Q: The target is a universal stress protein from Vibrio: MISSESVMYAKRSWPSHANMLCAIDPLHRGDAKSVVDKAIVSRGSKLEKTLSGKMTLVYCRYVAPYLSRYRAEILSNQKAGITDFITAQKLTRVPLLLPEGNPETALPKAVKQSQAAILIMGACKRSMSSQFWSGSTVDTLLDQPPCDLLLVNSTKD

The starting minibinder is: EERRARGARLTLRKDGDTITLDVEGNDGSILTIVDLNEALADPEYLDLLKKILRAVFADDDDEELSEEEVEEILERIKEAYEEAQ

This is the structural model for those sequences.
Amino acid sequence: MISSESVMYAKRSWPSHANMLCAIDPLHRGDAKSVVDKAIVSRGSKLEKTLSGKMTLVYCRYVAPYLSRYRAEILSNQKAGITDFITAQKLTRVPLLLPEGNPETALPKAVKQSQAAILIMGACKRSMSSQFWSGSTVDTLLDQPPCDLLLVNSTKD
Amino acid sequence: EERRARGARLTLRKDGDTITLDVEGNDGSILTIVDLNEALADPEYLDLLKKILRAVFADDDDEELSEEEVEEILERIKEAYEEAQ
Repeated sequence: MISSESVMYAKRSWPSHANMLCAIDPLHRGDAKSVVDKAIVSRGSKLEKTLSGKMTLVYCRYVAPYLSRYRAEILSNQKAGITDFITAQKLTRVPLLLPEGNPETALPKAVKQSQAAILIMGACKRSMSSQFWSGSTVDTLLDQPPCDLLLVNSTKD
Repeated sequence: EERRARGARLTLRKDGDTITLDVEGNDGSILTIVDLNEALADPEYLDLLKKILRAVFADDDDEELSEEEVEEILERIKEAYEEAQ
């Protein structure tokens, strides 16, 4: 007889081929945000090769309650913008998750859905927090990480 | 208690029984490893962690870390964990 609670809690279960989840936010235009998203994908691509895993992209679709009357337009622009980024980066064959909600709740769910062993996301020291990548979002995920994290610092390249 | 190791910036964060490790590279990127005690006890994860460390961090010449450099980082991680006990 095996107690699943005892065995699972005492042993870390990383898959032999680690999957990774790349959290991107290309719609917050500006040199810092564009550079960060490219760096996130570059790091994810390198890790995918190194770990023989599977890279998945995630973009959390958030529409603030005070903007609800523009929801359809906002979602349409978000889809167009993500599609442009994916096409420009030649990532059309990479799986994409488009959960709706705050990143603080949506990213842990996306980690489970993609079975990710590592979450790659941006942490820009000089950026004001975006709706999706604020300092409070990074702090919350660091306090209660859903898996291992790779925080990519936004430098000029 | 937080601790810094030479060459690699290591910070341990303890929250109750959970120990989280932040490894900061020269470019400012941070690799965060959750449940460090469980990570160090899992041989399959340690094999993957070596690959992650090589992929995430580079030496001063922007070359991948050697196997010896990765093992040195792992030893520093284990030493920091043991001192935090």

A: All structures and binding effects discussed here are computed predictions, not laboratory measurements.

Q: Does the binder swap L31→F improve on the starting design?

A: No, predicted binding is on a par. In strand 4, leucine only grazes target I118, L149 and L150, while the larger phenylalanine rests against all three and D148. The extra contact brings no clear benefit, so the start remains the running best.

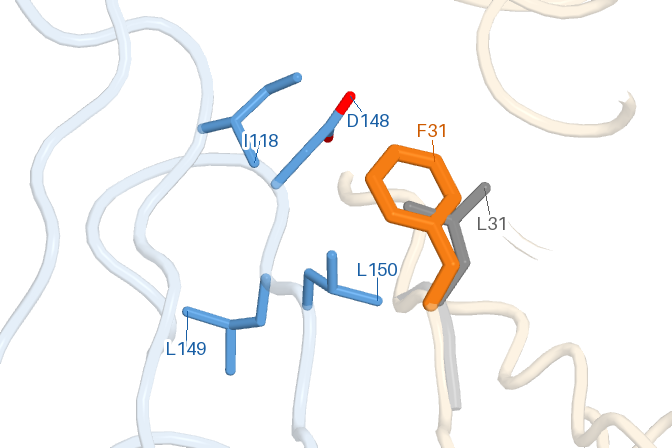
L31→F beside target I118, D148, L149 and L150, with the old side chain gray, the new one orange and target residues blue. Each close-up shows one of several predicted models, with close polar atoms joined by dashes; the discussion ignores those that don't recur across predictions.

Q: Does G28→P/E44→D/I52→L hurt binding?

A: Yes, predicted binding suffers badly, and the variant cannot be placed reliably. Beforehand, I52 in helix 2 lies against target W14 and L51, while the other two positions make only glancing contact. Proline may distort strand 4, or leucine may fit poorly, but these effects cannot be separated.

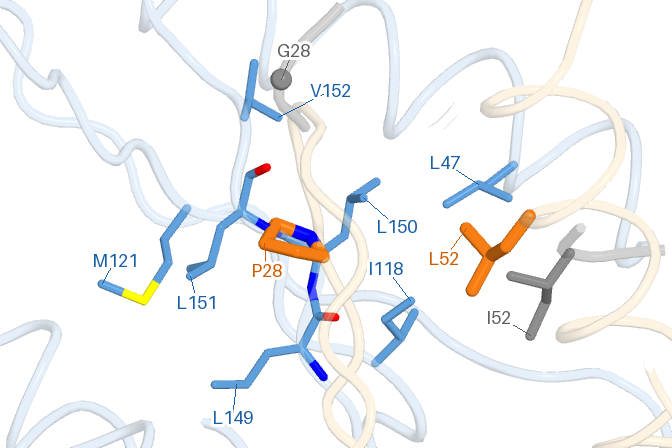
I52→L and G28→P overlaid on the earlier pose, with target L47, I118 and L149 to V152.

Q: What is the expected outcome of L48→Y?

A: Binding is likely improved. This helix 2 leucine meets only target W14. Tyrosine keeps that contact, reaches target A18 and L51, and hydrogen-bonds to D148. Its ring and hydroxyl plausibly suit a greasy patch with a polar edge. This variant becomes the running best.

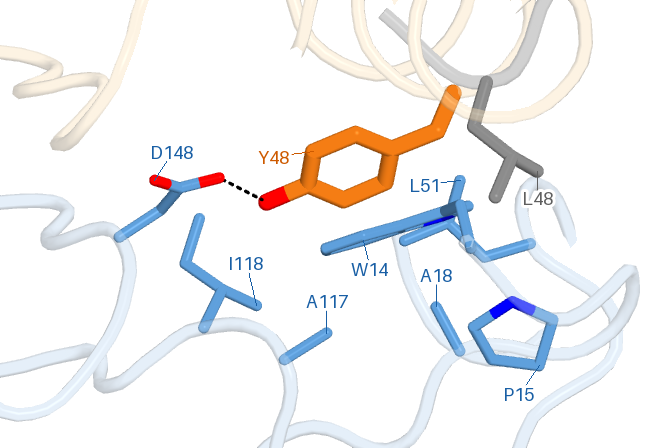
L48→Y among target W14, A18, L51 and D148.

Q: Should I30→L bind worse than the running best?

A: Yes, it is predicted to be far worse. Binder I30, in strand 4, pairs its backbone with target L151, and with leucine no dependable pose emerges. Leucine can make the same backbone bond, so the contacts do not explain the loss.

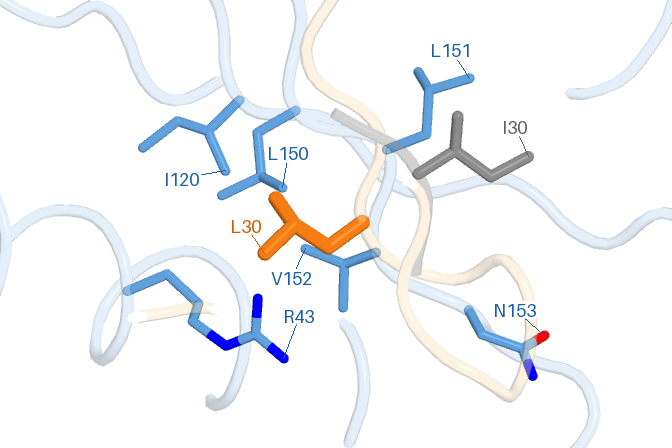
I30→L overlaid on the earlier pose, near target R43 and L150 to N153.

Q: After T32→I/Y48→W/K51→S, does binding go down?

A: Yes, modelled binding falls steeply, and the binder's placement becomes uncertain. Beforehand, binder T32 pairs with target L149, Y48 bonds to target D148, and K51 leans on target T50 and L51. Strand 4 and helix 2 change together, so no single swap takes the blame.

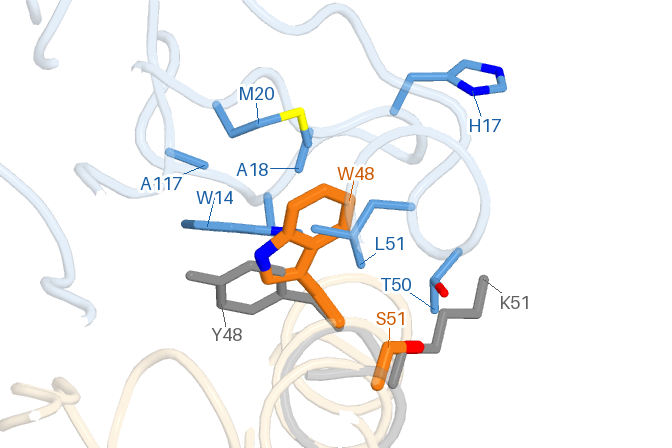
Y48→W and K51→S overlaid on the earlier pose, near target W14, A18, T50 and L51.

Q: So if I introduce V34→P/E38→R, does binding drop?

A: No, it is predicted to hold steady. The loop proline still touches target P145 and C147 but, having no amide hydrogen, gives up valine's backbone bond to D148. In helix 1, arginine trades a salt bridge with target R12 for like-charge proximity, while gaining contact with target Y9 and W14. These changes may cancel, and neither swap is kept.

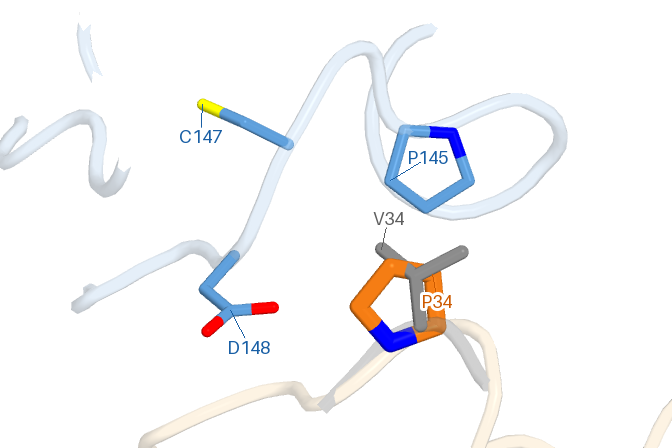
V34→P by target P145, C147 and D148, with the old binder overlaid on the new pose.

Q: Does G25→L/E44→N improve on the running best?

A: Yes, computed binding improves. Leucine in strand 3 brushes target R43 and L150, where glycine has no steady contact, while position 44 in helix 2 eases away from target W14. Binder S29 also shifts its hydrogen bond from target R43 to the N153 backbone. These small changes reveal no clear cause, but both swaps carry forward.

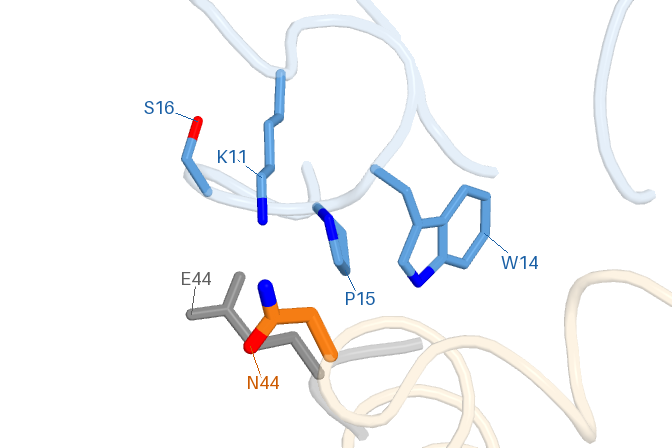
E44→N near target K11, W14, P15 and S16.

Q: Does G28→D/I33→V hurt binding?

A: Yes, predicted binding weakens. Aspartate in strand 4 gains a salt bridge with target K125, but binder D27 loses its backbone bond to target N153, and the shorter valine scarcely reaches target D148. The new charge pair apparently fails to compensate.

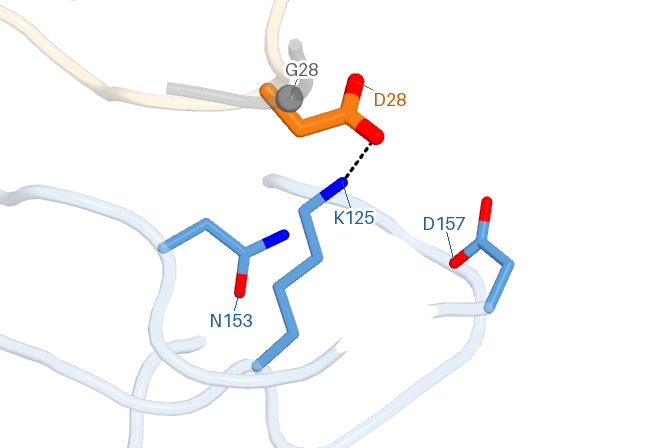
G28→D beside target K125, N153 and D157.

Q: What is expected from D15→A/D27→E/A58→V?

A: Binding is likely impaired. Binder positions 15 and 58 have little contact before or after, whereas loop residue 27 loses its salt bridge with target R43. Glutamate keeps the charge but is longer, so geometry may matter here, though that swap is not isolated.

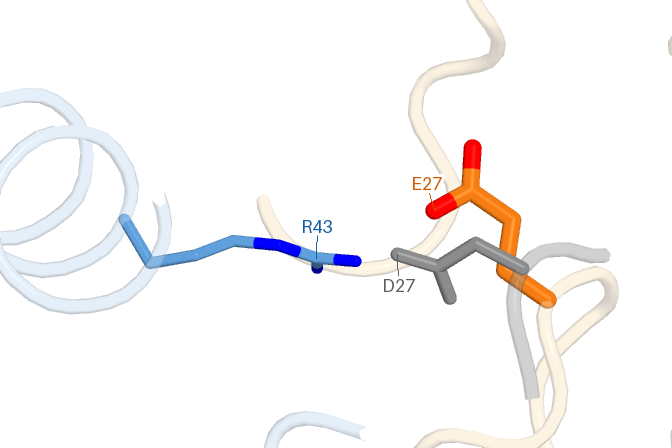
D27→E with target R43.

Q: Should E24→L/Y48→W/I52→V bind worse than the running best?

A: Yes, it is predicted to be worse. Leucine in strand 3 newly meets target Q131, and valine preserves contact with target L47 and L51. Tryptophan, however, loses tyrosine's contact with target W14 and its hydrogen bond to D148. The bulkier ring may fit poorly, although the other swaps could contribute.

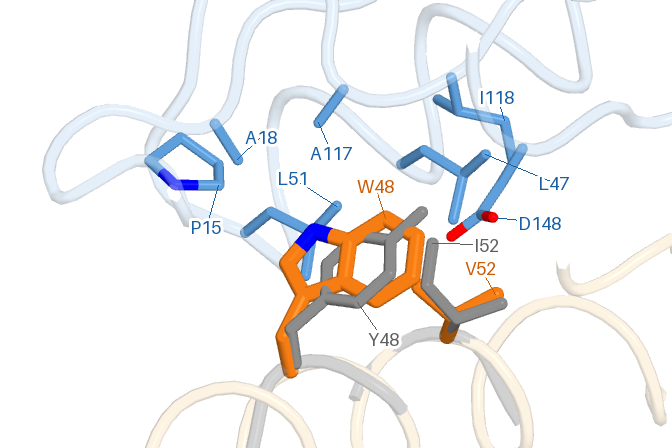
Y48→W and I52→V among target L47, L51, A117 and D148.

Q: After S29→G/I33→P/Y45→F, does binding go down?

A: Yes, predicted binding drops sharply, with no trustworthy pose. The swaps remove the hydroxyls linking binder S29 to target N153 and binder Y45 to target D148. Glycine and proline also tend to destabilize strands, so strand 4 may suffer.

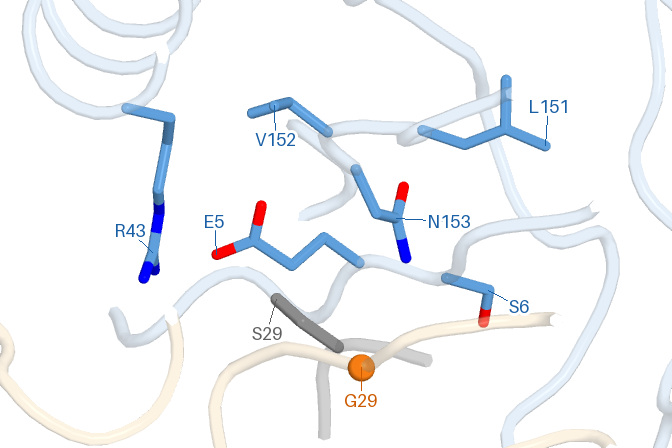
S29→G near target R43, L151, V152 and N153.

Q: If I introduce L25→V/L31→I/K51→E, does binding drop?

A: Yes, modelled binding drops a long way. Strand position 25 loses its light contacts, and 31 no longer grazes target I118. Glutamate in helix 2 still meets target L51, but binder I33, Y48 and I52 lose contact with target D148, A117 and L51, respectively. That suggests widespread loosening with no single culprit.

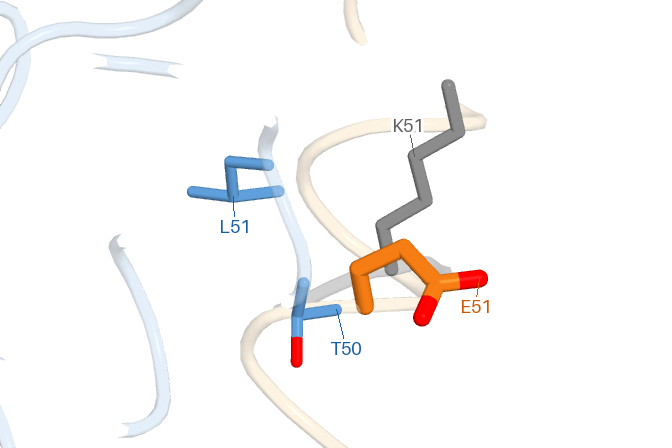
K51→E beside target T50 and L51.

Q: Does T32→V/F57→L/D61→P improve binding?

A: Yes, predicted binding improves. Valine keeps the strand pairing with target L149 and, with a methyl replacing threonine's hydroxyl, nestles against L142 and L149. The loop proline gains a backbone bond to target K46, while binder position 57 stays out of steady contact. Either gain may help, and all three swaps join the running best.

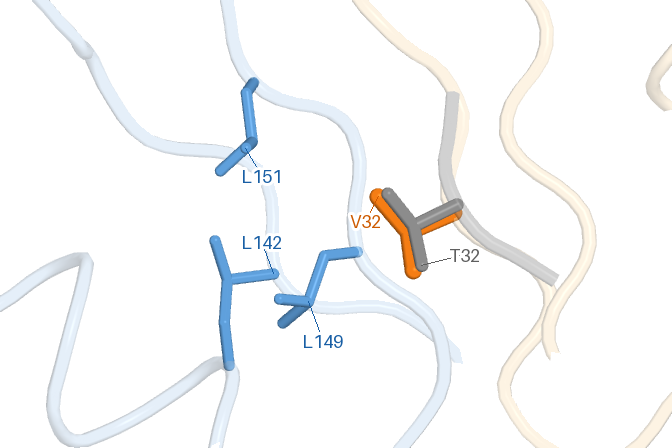
T32→V with target L142, L149 and L151.

Q: Does I30→L/N44→D/E64→L hurt binding?

A: No, computed binding is essentially unchanged. Binder L30 keeps the pairing with target L151 and adds contact with W133, while positions 44 and 64 lose hydrogen bonds to target W14 and T50, respectively. The earlier penalty for I30→L therefore seems to depend on the surrounding sequence. The running best stays.

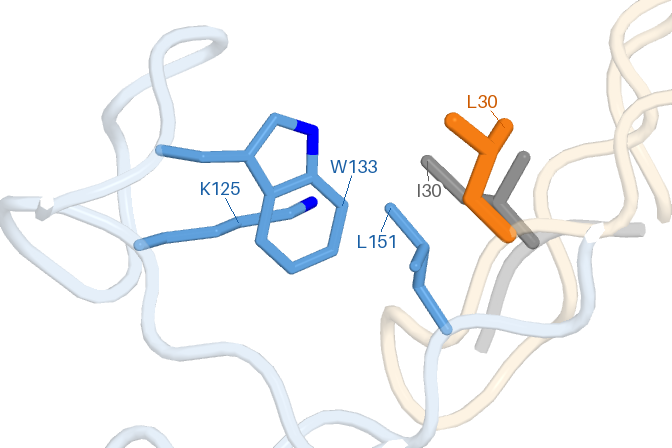
I30→L near target K125, W133 and L151.

Q: What is the expected outcome of I30→V/Y45→M/Y48→I?

A: Binding is likely comparable. Valine preserves the strand pairing, but methionine has no steady contact and isoleucine meets only target A18. Both tyrosine bonds to target D148 vanish, so they appear dispensable here. The contacts do not explain this tolerance, and the variant is not kept.

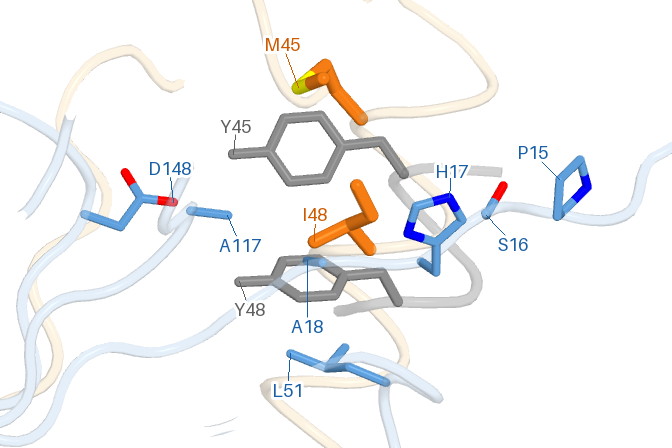
Y48→I and Y45→M near target A18, L51, A117 and D148.

Q: Should E64→W bind worse than the running best?

A: No, it is predicted to bind about the same. The loop tryptophan retains a hydrogen bond to target T50 and lies against K46. Perhaps offsetting this, binder N44 loses its bond to target W14, and K51 its contact with target T50. The swap is not adopted.

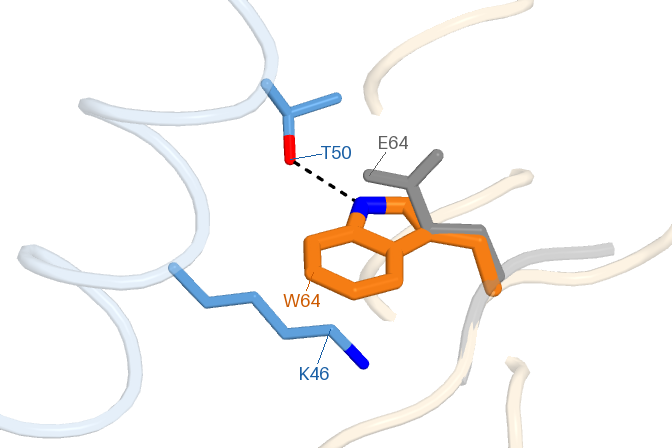
E64→W beside target K46 and T50.

Q: Which design is best overall?

A: The one carrying G25→L/T32→V/E44→N/L48→Y/F57→L/D61→P, predicted to bind far better than the start: EERRARGARLTLRKDGDTITLDVELNDGSILVIVDLNEALADPNYLDYLKKILRAVLADDPDEELSEEEVEEILERIKEAYEEAQ

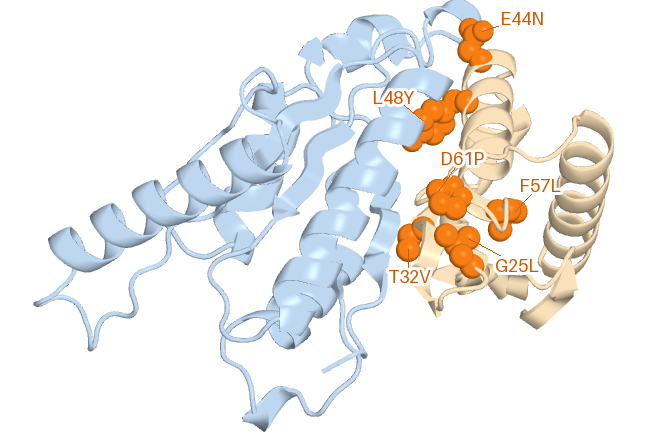
The final complex, with the target pale blue, the binder pale orange and side chains that differ from the start as orange spheres.

Q: What does this target want from a binder?

A: The predictions favor a strand whose positions 30 and 32 pair with the backbone of target L151 and L149. Isoleucine works at 30, and a small hydrophobic valine suits 32. Nearby, they favor aspartate at 27 for target R43, serine at 29 for target N153, and hydrophobic side chains at 33 and 34 against target P145, C147 and D148.

Helix 2 supplies the other main surface, covering target W14, T50 and L51 through binder positions 44, 45, 48, 51, 52 and 55, while the following loop bonds to target K46. Tyrosine at 48 is the only swap shown to improve predicted binding alone, though isoleucine is tolerated there in one combination.

The predictions disfavor variants with proline at 28 or 33, glycine at 29, glutamate at 27, tryptophan at 48, or replacements for K51 or I52. Each of those warnings comes from combined swaps. Extra contacts, even a salt bridge, do not guarantee better predicted binding.